Researcher: The binder covers an exposed strand at the N-terminal end of a YebG family protein from Kluyvera cryocrescens, along with the adjoining turn and one face of a helix.

The target sequence is MAVETKFVVVRKGEEKMTFASKKEADAYDRLLDMAEAFTDLLMQSGMPMDETQAEDLGLYLAEQKVAVQHVLRTSKLPELAPPPDADIPDSEPAGSTKIRAVNAA

The starting design, a 78-residue minibinder, is SSFSYKLVRYYNDRDDNDIEIIVTPDDDDPDIVRVYIVYVDKNGNIEIEPVKMTREEVEEMIRNILKKRGIIEIVTVR

Computed backbone of the complex, before any changes:
């Protein structure tokens, strides 16, 4: 008996990427959602940019969402976070997803 | 006899509907599969729609699910 499980992130009939875990698929799905929303907003600007440029910018903004939120709140670009955070081993993921994949026989 | 089934779950945080599709062979007709479509609404109500389909009809239904946005979990057992 072989069991194969995969999680496919989809957009409008296209398989964008496949993951072995739902957690990874969820993270990518949320990134794409935000990137698409920013791309749509950029395309509404009327600026002379092609779709690829808007998509690249939209993805960048989604990746930088914390900075974007700071600008919206303060009208200022944040000073970059203190670099010591990168040296501290507190990047432990707090994933507590309980899988209740109960195979009731 | 060989026995196989496929489970397809669709996750979309923006729509609060989860759809689960279970596909099993029909005992009497090798060209037909039994499909159980499980809907769970936001109130926790479960509706199960049993349908007999051809293998081609199931593939079309899965392609229609793939036209949505979100995450599809596919489990194949052989």
């Amino acid at each position: 008996m072989a069991v194969e499980t995969k999680f496919v992130v989809v957009r409008k009939g296209e398989e964008k990427m496949t993951f072995a875990s739902k957690k990874e698929a969820d993270a990518y799905d949320r990134l794409l959602d935000m990137a698409e929303a920013f791309t749509d907003l950029l395309m509404q600007s009327g600026m002379p940019m092609d779709e690829t440029q808007a998509e690249d910018l939209g993805l960048y903004l989604a990746e930088q969402k914390v900075a974007v939120q700071h600008v919206l709140r303060t009208s200022k670009l944040p000073e970059l976070a203190p670099p010591p955070d990168a040296d501290i081993p507190d990047s432990e993921p707090a994933g507590s997803t309980k899988i209740r994949a109960v195979n009731a026989a | 006899s060989s026995f196989s089934y496929k489970l397809v779950r669709y996750y979309n945080d923006r729509d609060d509907n989860d759809i689960e599709i279970i596909v099993t062979p029909d005992d009497d007709d090798p060209d037909i599969v039994r499909v159980y479509i499980v809907y769970v609404d936001k109130n926790g109500n479960i509706e199960i729609e049993p349908v007999k389909m051809t293998r081609e009809e199931v593939e079309e239904m899965i392609r229609n699910i793939l036209k949505k946005r979100g995450i599809i979990e596919i489990v194949t057992v052989r």

How do they meet?

Modeller: All the structures and binding effects here come from computation, not experiment. Binder residues 70 to 78 run antiparallel to the target strand, with backbone hydrogen bonds to its V10, V8, K6, E4 and A2. Binder R14 and R69 reach acidic residues on the target helix.

Researcher: What happens with Y11→E, I74→L and T76→V in the binder?

Modeller: The mutant ranks worse, with no reliable placement on the target. Originally, binder Y11 rests against target K22, while binder I74 and T76 pair with target K6 and E4. The glutamate may be repelled by nearby target D26, but any of the three mutations could be responsible.

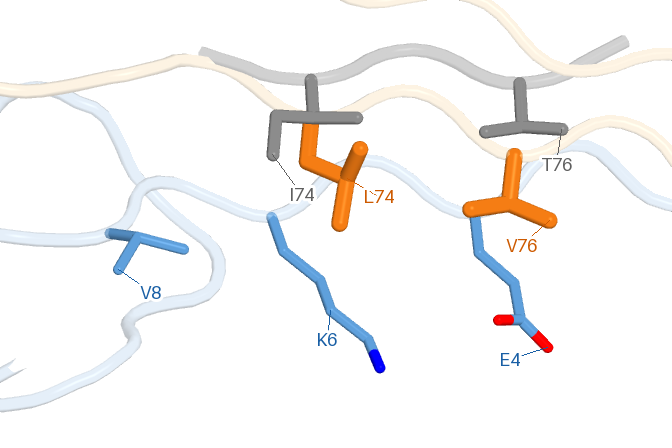
I74→L and T76→V near target E4, K6 and V8, with old side chains gray, new ones orange and target residues blue. In every panel, a dashed line is a polar contact in that particular model; some don't hold up in repeat predictions, and the text doesn't count them.

Researcher: And R69→W with E73→Q?

Modeller: This pair is predicted to be damaging, and the complex is uncertain. Binder R69 forms salt bridges with target D33 and E36, which tryptophan cannot replace. That is a plausible cost, though the mutant also alters binder E73, which lies against target F7.

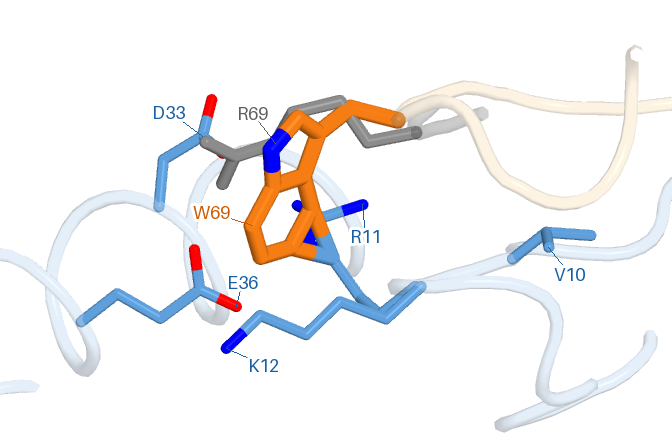
R69→W beside target V10, R11, K12, D33 and E36.

Researcher: What about E73→L and I74→V?

Modeller: By the model, the mutant is less likely to bind. The original side chains touch target F7 and K6 respectively, but the new ones cannot be placed with confidence, so contacts offer no explanation.

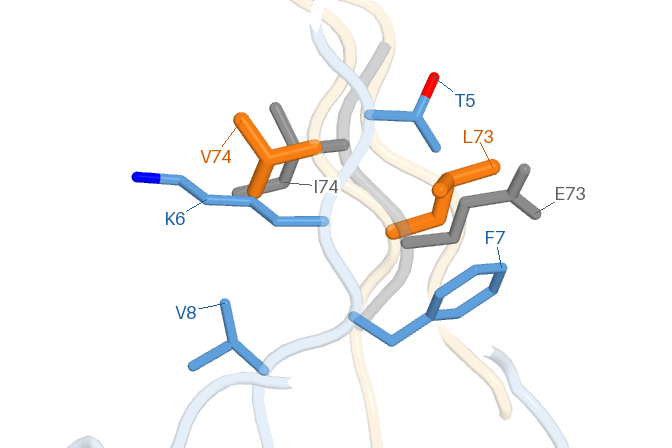
E73→L and I74→V along target T5, K6, F7 and V8.

Researcher: How do D13→L and R14→I fare?

Modeller: They rank worse, again without a trustworthy binding geometry. Binder D13 has no consistent contact, but R14 pairs with target D33. Two greasy side chains in this loop may be a poor match for the charged helix opposite.

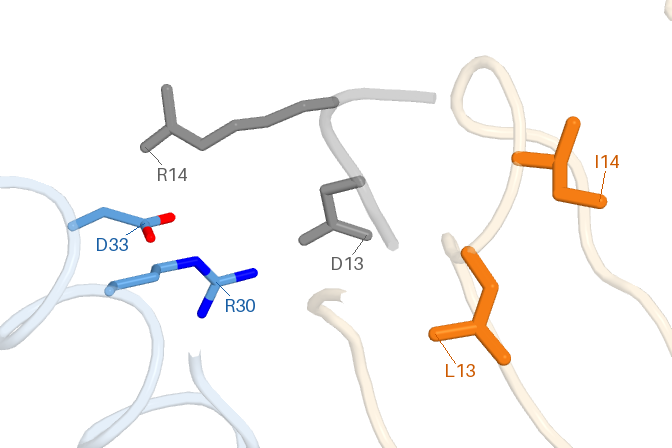
D13→L and R14→I overlaid on the earlier design's pose, near target R30 and D33.

Researcher: What do K68→I and R69→L do?

Modeller: They are predicted to be severely damaging, leaving no dependable arrangement. Binder K68 only grazes target residues 10 to 13, so I suspect the loss of R69's salt bridges, although neither mutation is isolated.

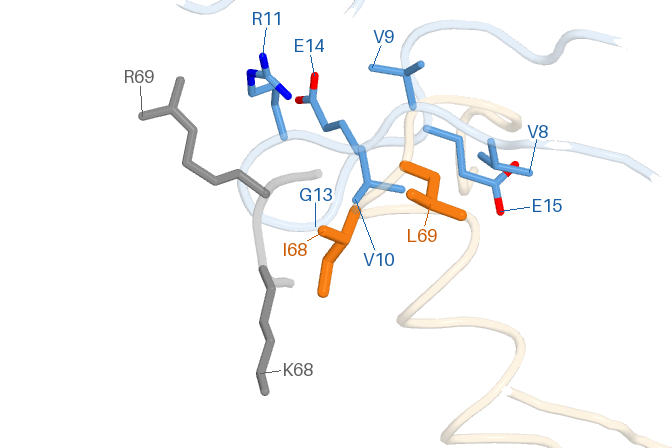
K68→I and R69→L overlaid on the earlier design's pose, beside target V8 to R11 and G13 to E15.

Researcher: How about S4→K with I72→V?

Modeller: This mutant ranks far better and becomes the running best. Binder position 4 has no regular target contact before or after. Binder V72, like the isoleucine, pairs with the backbone of target V8 and sits against V10, while binder L66 loses a backbone hydrogen bond to target G13. The smaller valine may let the strands settle together, but the contacts don't account for the gain.

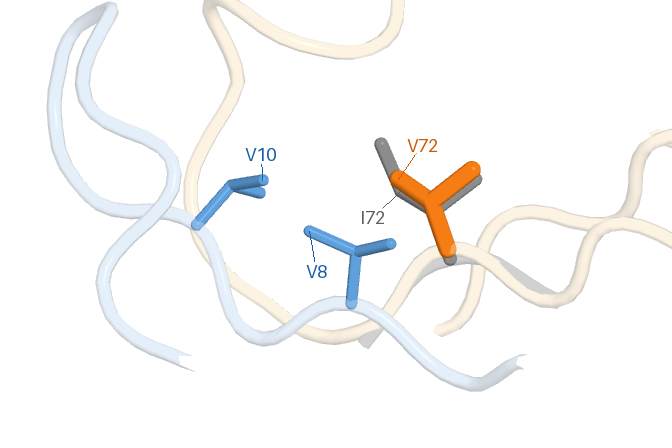
I72→V next to target V8 and V10.

Researcher: On that background, what about D13→R and R69→Y?

Modeller: The pair is predicted to be tolerated, ranking about level, so the running best stays. Binder R13 now forms salt bridges with target D29 and D33 and leans on R30, and binder Y11 gains a hydrogen bond to target D26. Binder Y69 hydrogen-bonds to target E36 but lacks the arginine's salt bridges. A gain and a loss may be cancelling.

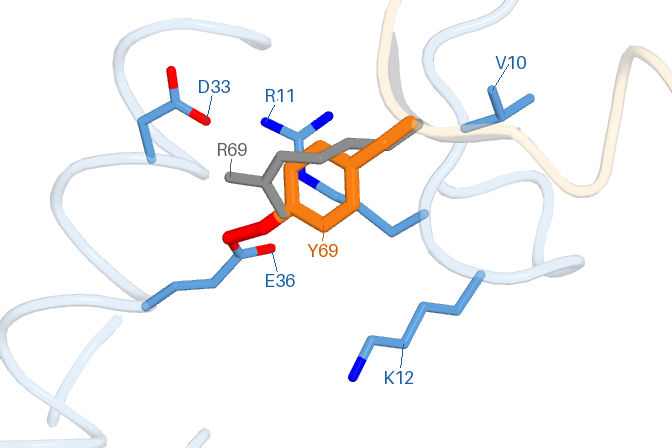
R69→Y among target V10, R11, K12, D33 and E36.

Researcher: And D13→R with L66→F and R78→Y?

Modeller: The model makes this one more likely to bind, and all three mutations carry into the running best. Binder R13 bridges to target D29 and D33 and lies against D26 and R30, despite the latter's like charge. Binder Y11 again bonds to target D26. Where binder L66 only brushed the target, the larger F66 covers its V8, V10 and E15. Binder Y78 keeps the backbone bond to target A2, adds packing against A2 and E4, and hydrogen-bonds to E4. Each could contribute.

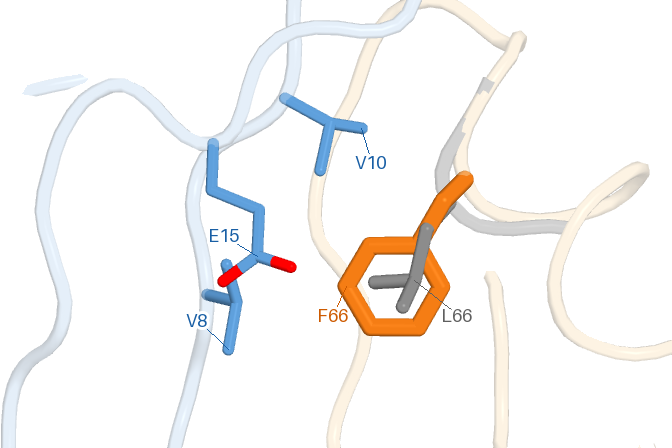
L66→F facing target V8, V10 and E15.

Researcher: What comes of Y11→R and I74→Y?

Modeller: The mutant ranks worse. Binder R11 makes a salt bridge with target D26, but puts a positive charge near target K22, where the tyrosine packed. Binder Y74 adds contact with target V8 to that with K6, while binder R13 loses packing against target D26 and D29. The new contacts apparently don't repay the disturbance along the helix.

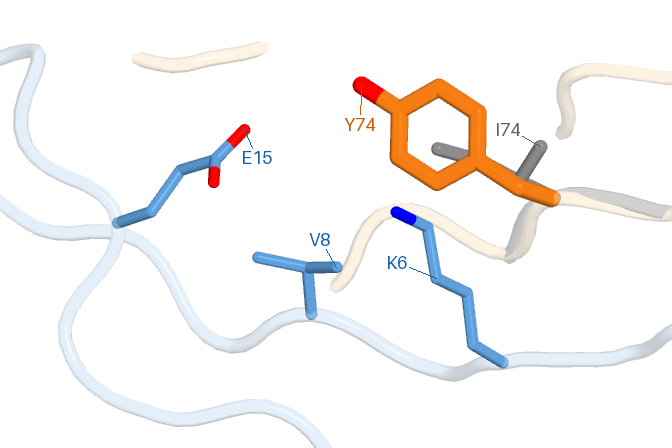
I74→Y near target K6, V8 and E15.

Researcher: What about I32→Y and T76→I?

Modeller: Together they are predicted to be damaging. Binder position 32 makes no lasting target contact either way, and I76 retains the backbone bond to target E4. Elsewhere, binder Y11 and R13 lose their hold on target D26, and binder I74 its packing against target K6. This suggests a shift in fit, whose source is unclear.

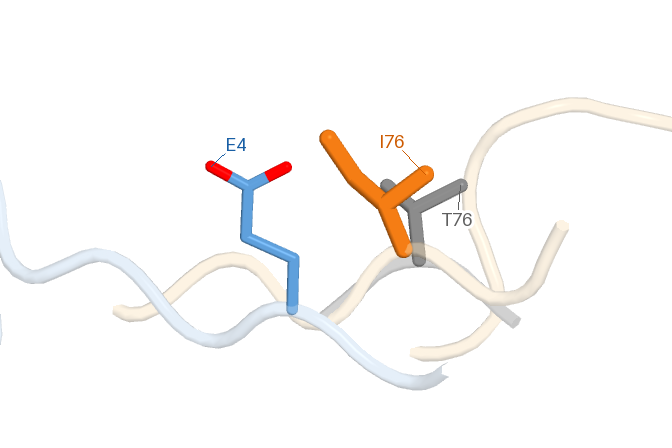
T76→I opposite target E4.

Researcher: And I71→Q with V77→D?

Modeller: That mutant is far less likely to bind, by the model. Binder I71 nestles between the target's strand and helix, against F7, A25, D26 and D29. Glutamine hydrogen-bonds to D29 but gives up the rest. Binder D77 still touches target M1 and V3, now setting a charge against nonpolar groups, and binder Y78 loses its hydrogen bond to target E4. Both mutations probably sacrifice hydrophobic burial.

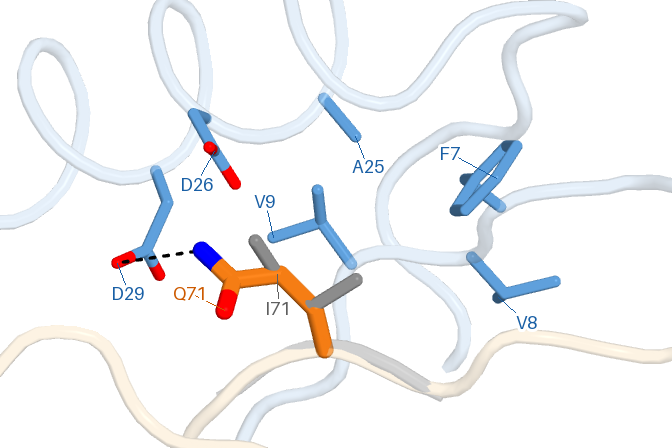
I71→Q near target F7, V8, V9, A25, D26 and D29.

Researcher: How do V23→L and I74→V do?

Modeller: They rank better, and both join the running best. Binder position 23 makes no stable target contact, and V74 keeps the backbone bond and packing with target K6, so the contacts leave the gain unexplained. Valine suits strands, and the leucine might help the binder's own fold. I74→V also appears with E73→L in a mutant that ranks worse, so its value may depend on its company.

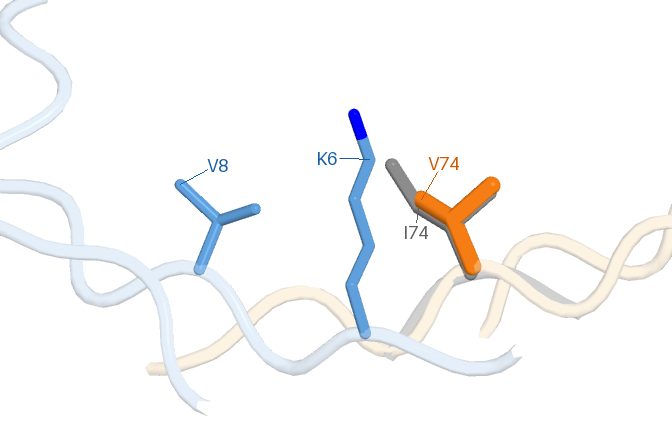
I74→V beside target K6 and V8.

Researcher: What happens with V72→A and Y78→W?

Modeller: The pair ranks far worse. Binder A72 keeps its backbone bond to target V8 but no longer reaches V10, and binder F66 loses contact with target V8. Binder W78 adds packing against target V3 but lacks the hydrogen bond to E4. Alanine may be too small to hold the hydrophobic cluster together, though the tryptophan could share the blame.

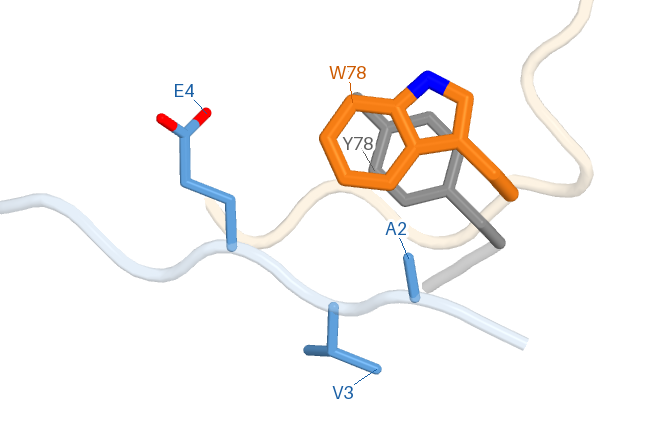
Y78→W alongside target A2, V3 and E4.

Researcher: What about E73→D and V75→N?

Modeller: They are predicted to be highly damaging. Binder D73 still touches target F7, and N75 adds a hydrogen bond to the valine's contact with target T5, while binder Y78 loses packing against target E4. Aspartate and asparagine are both poor strand formers, so they may destabilize the pairing.

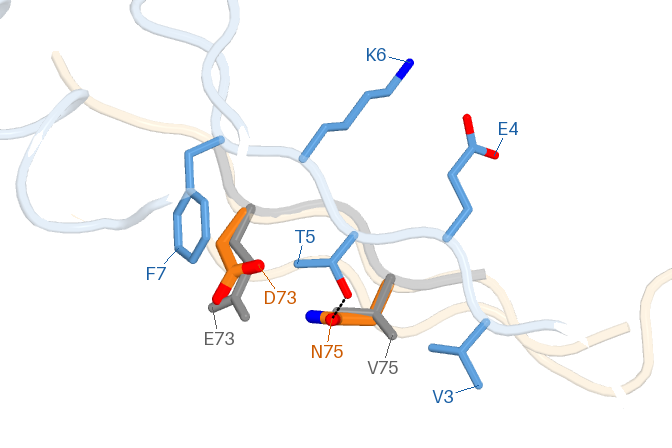
E73→D and V75→N along target V3 to F7.

Researcher: And R69→Y with E73→I?

Modeller: By the model, binding becomes less likely. Binder Y69 rests on target R11 and hydrogen-bonds to E36, without the salt bridges to D33 and E36. Binder I73 still meets target F7, but binder I71 loses that contact and Y78 its packing against target E4. With R13 already present, there may be no fresh gain to offset losing R69.

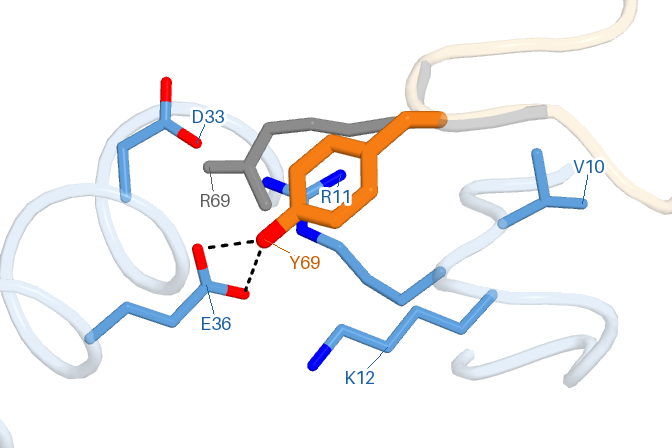
R69→Y with target V10, R11, K12, D33 and E36.

Researcher: How do R13→Y and F66→T fare?

Modeller: The mutant ranks far worse. Binder Y13 hydrogen-bonds to target K22 in place of the salt bridges to D29 and D33, and T66 only skims target V10. Binder Y11 also loses its bond to target D26. A new backbone bond from binder K67 to target G13 seems little compensation for losing both charge pairing and aromatic packing.

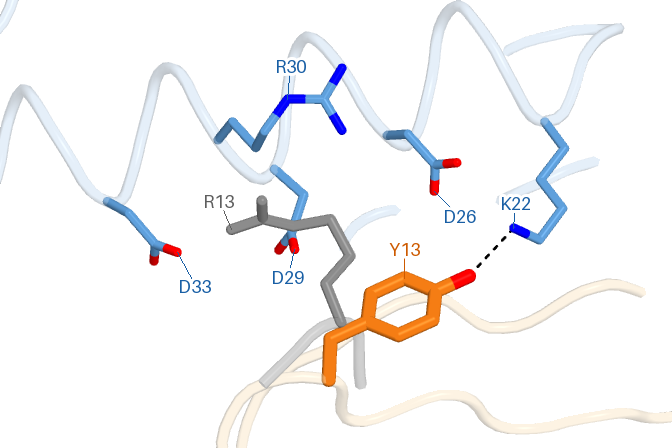
R13→Y near target K22, D26, D29, R30 and D33.

Researcher: What about R69→M and T76→D?

Modeller: These are predicted to be damaging. Binder M69 stays against target R11 and avoids the arginine's like charge, but cannot form its salt bridges. Binder D76 keeps the backbone bond to target E4 while bringing two acids together. Binder K67 gains a bond to target G13, and binder Y11 loses its bond to target D26. Either electrostatic change could explain the decline.

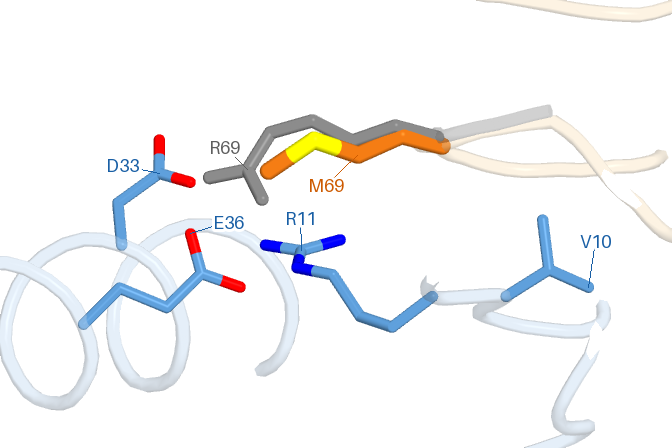
R69→M beside target V10, R11, D33 and E36.

Researcher: Which design is best overall?

Modeller: The one carrying S4→K, D13→R, V23→L, L66→F, I72→V, I74→V and R78→Y. It ranks far better than the start, and its predicted interface is confident.

Its sequence is SSFKYKLVRYYNRRDDNDIEIILTPDDDDPDIVRVYIVYVDKNGNIEIEPVKMTREEVEEMIRNIFKKRGIVEVVTVY

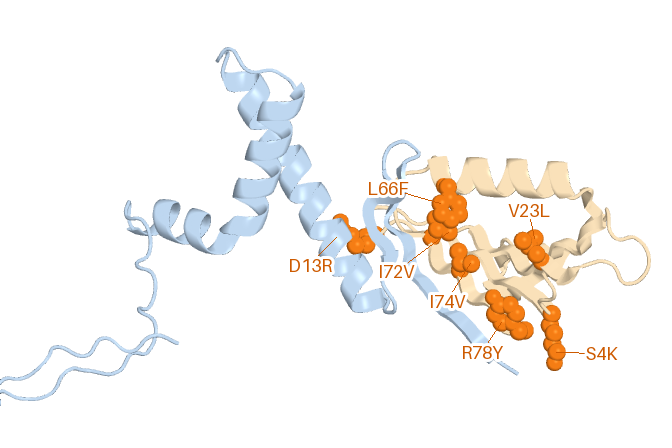
The final complex, with the target pale blue, the binder pale orange and side chains that differ from the start as orange spheres.

Researcher: So what does this target want from a binder?

Modeller: The predictions favor a strand paired with target residues 2 to 10, though mutations always come in groups, so individual preferences are inferences. Along that binder strand, they favor isoleucine at 71 against target F7 and A25, valines at 72, 74, 75 and 77, the original E73 and T76, and a tyrosine at 78 that can hydrogen-bond to target E4. An aromatic at binder 66 covers target V8 and V10.

Against the helix, they favor arginines at binder 13 and 69 to meet target D29, D33 and E36, and tyrosine at binder 11 beside target K22 and D26. They disfavor giving up those arginines, shrinking binder 66 or 72 too far, making 71 or 77 polar, and putting aspartate or asparagine in the pairing strand, even where a new hydrogen bond appears.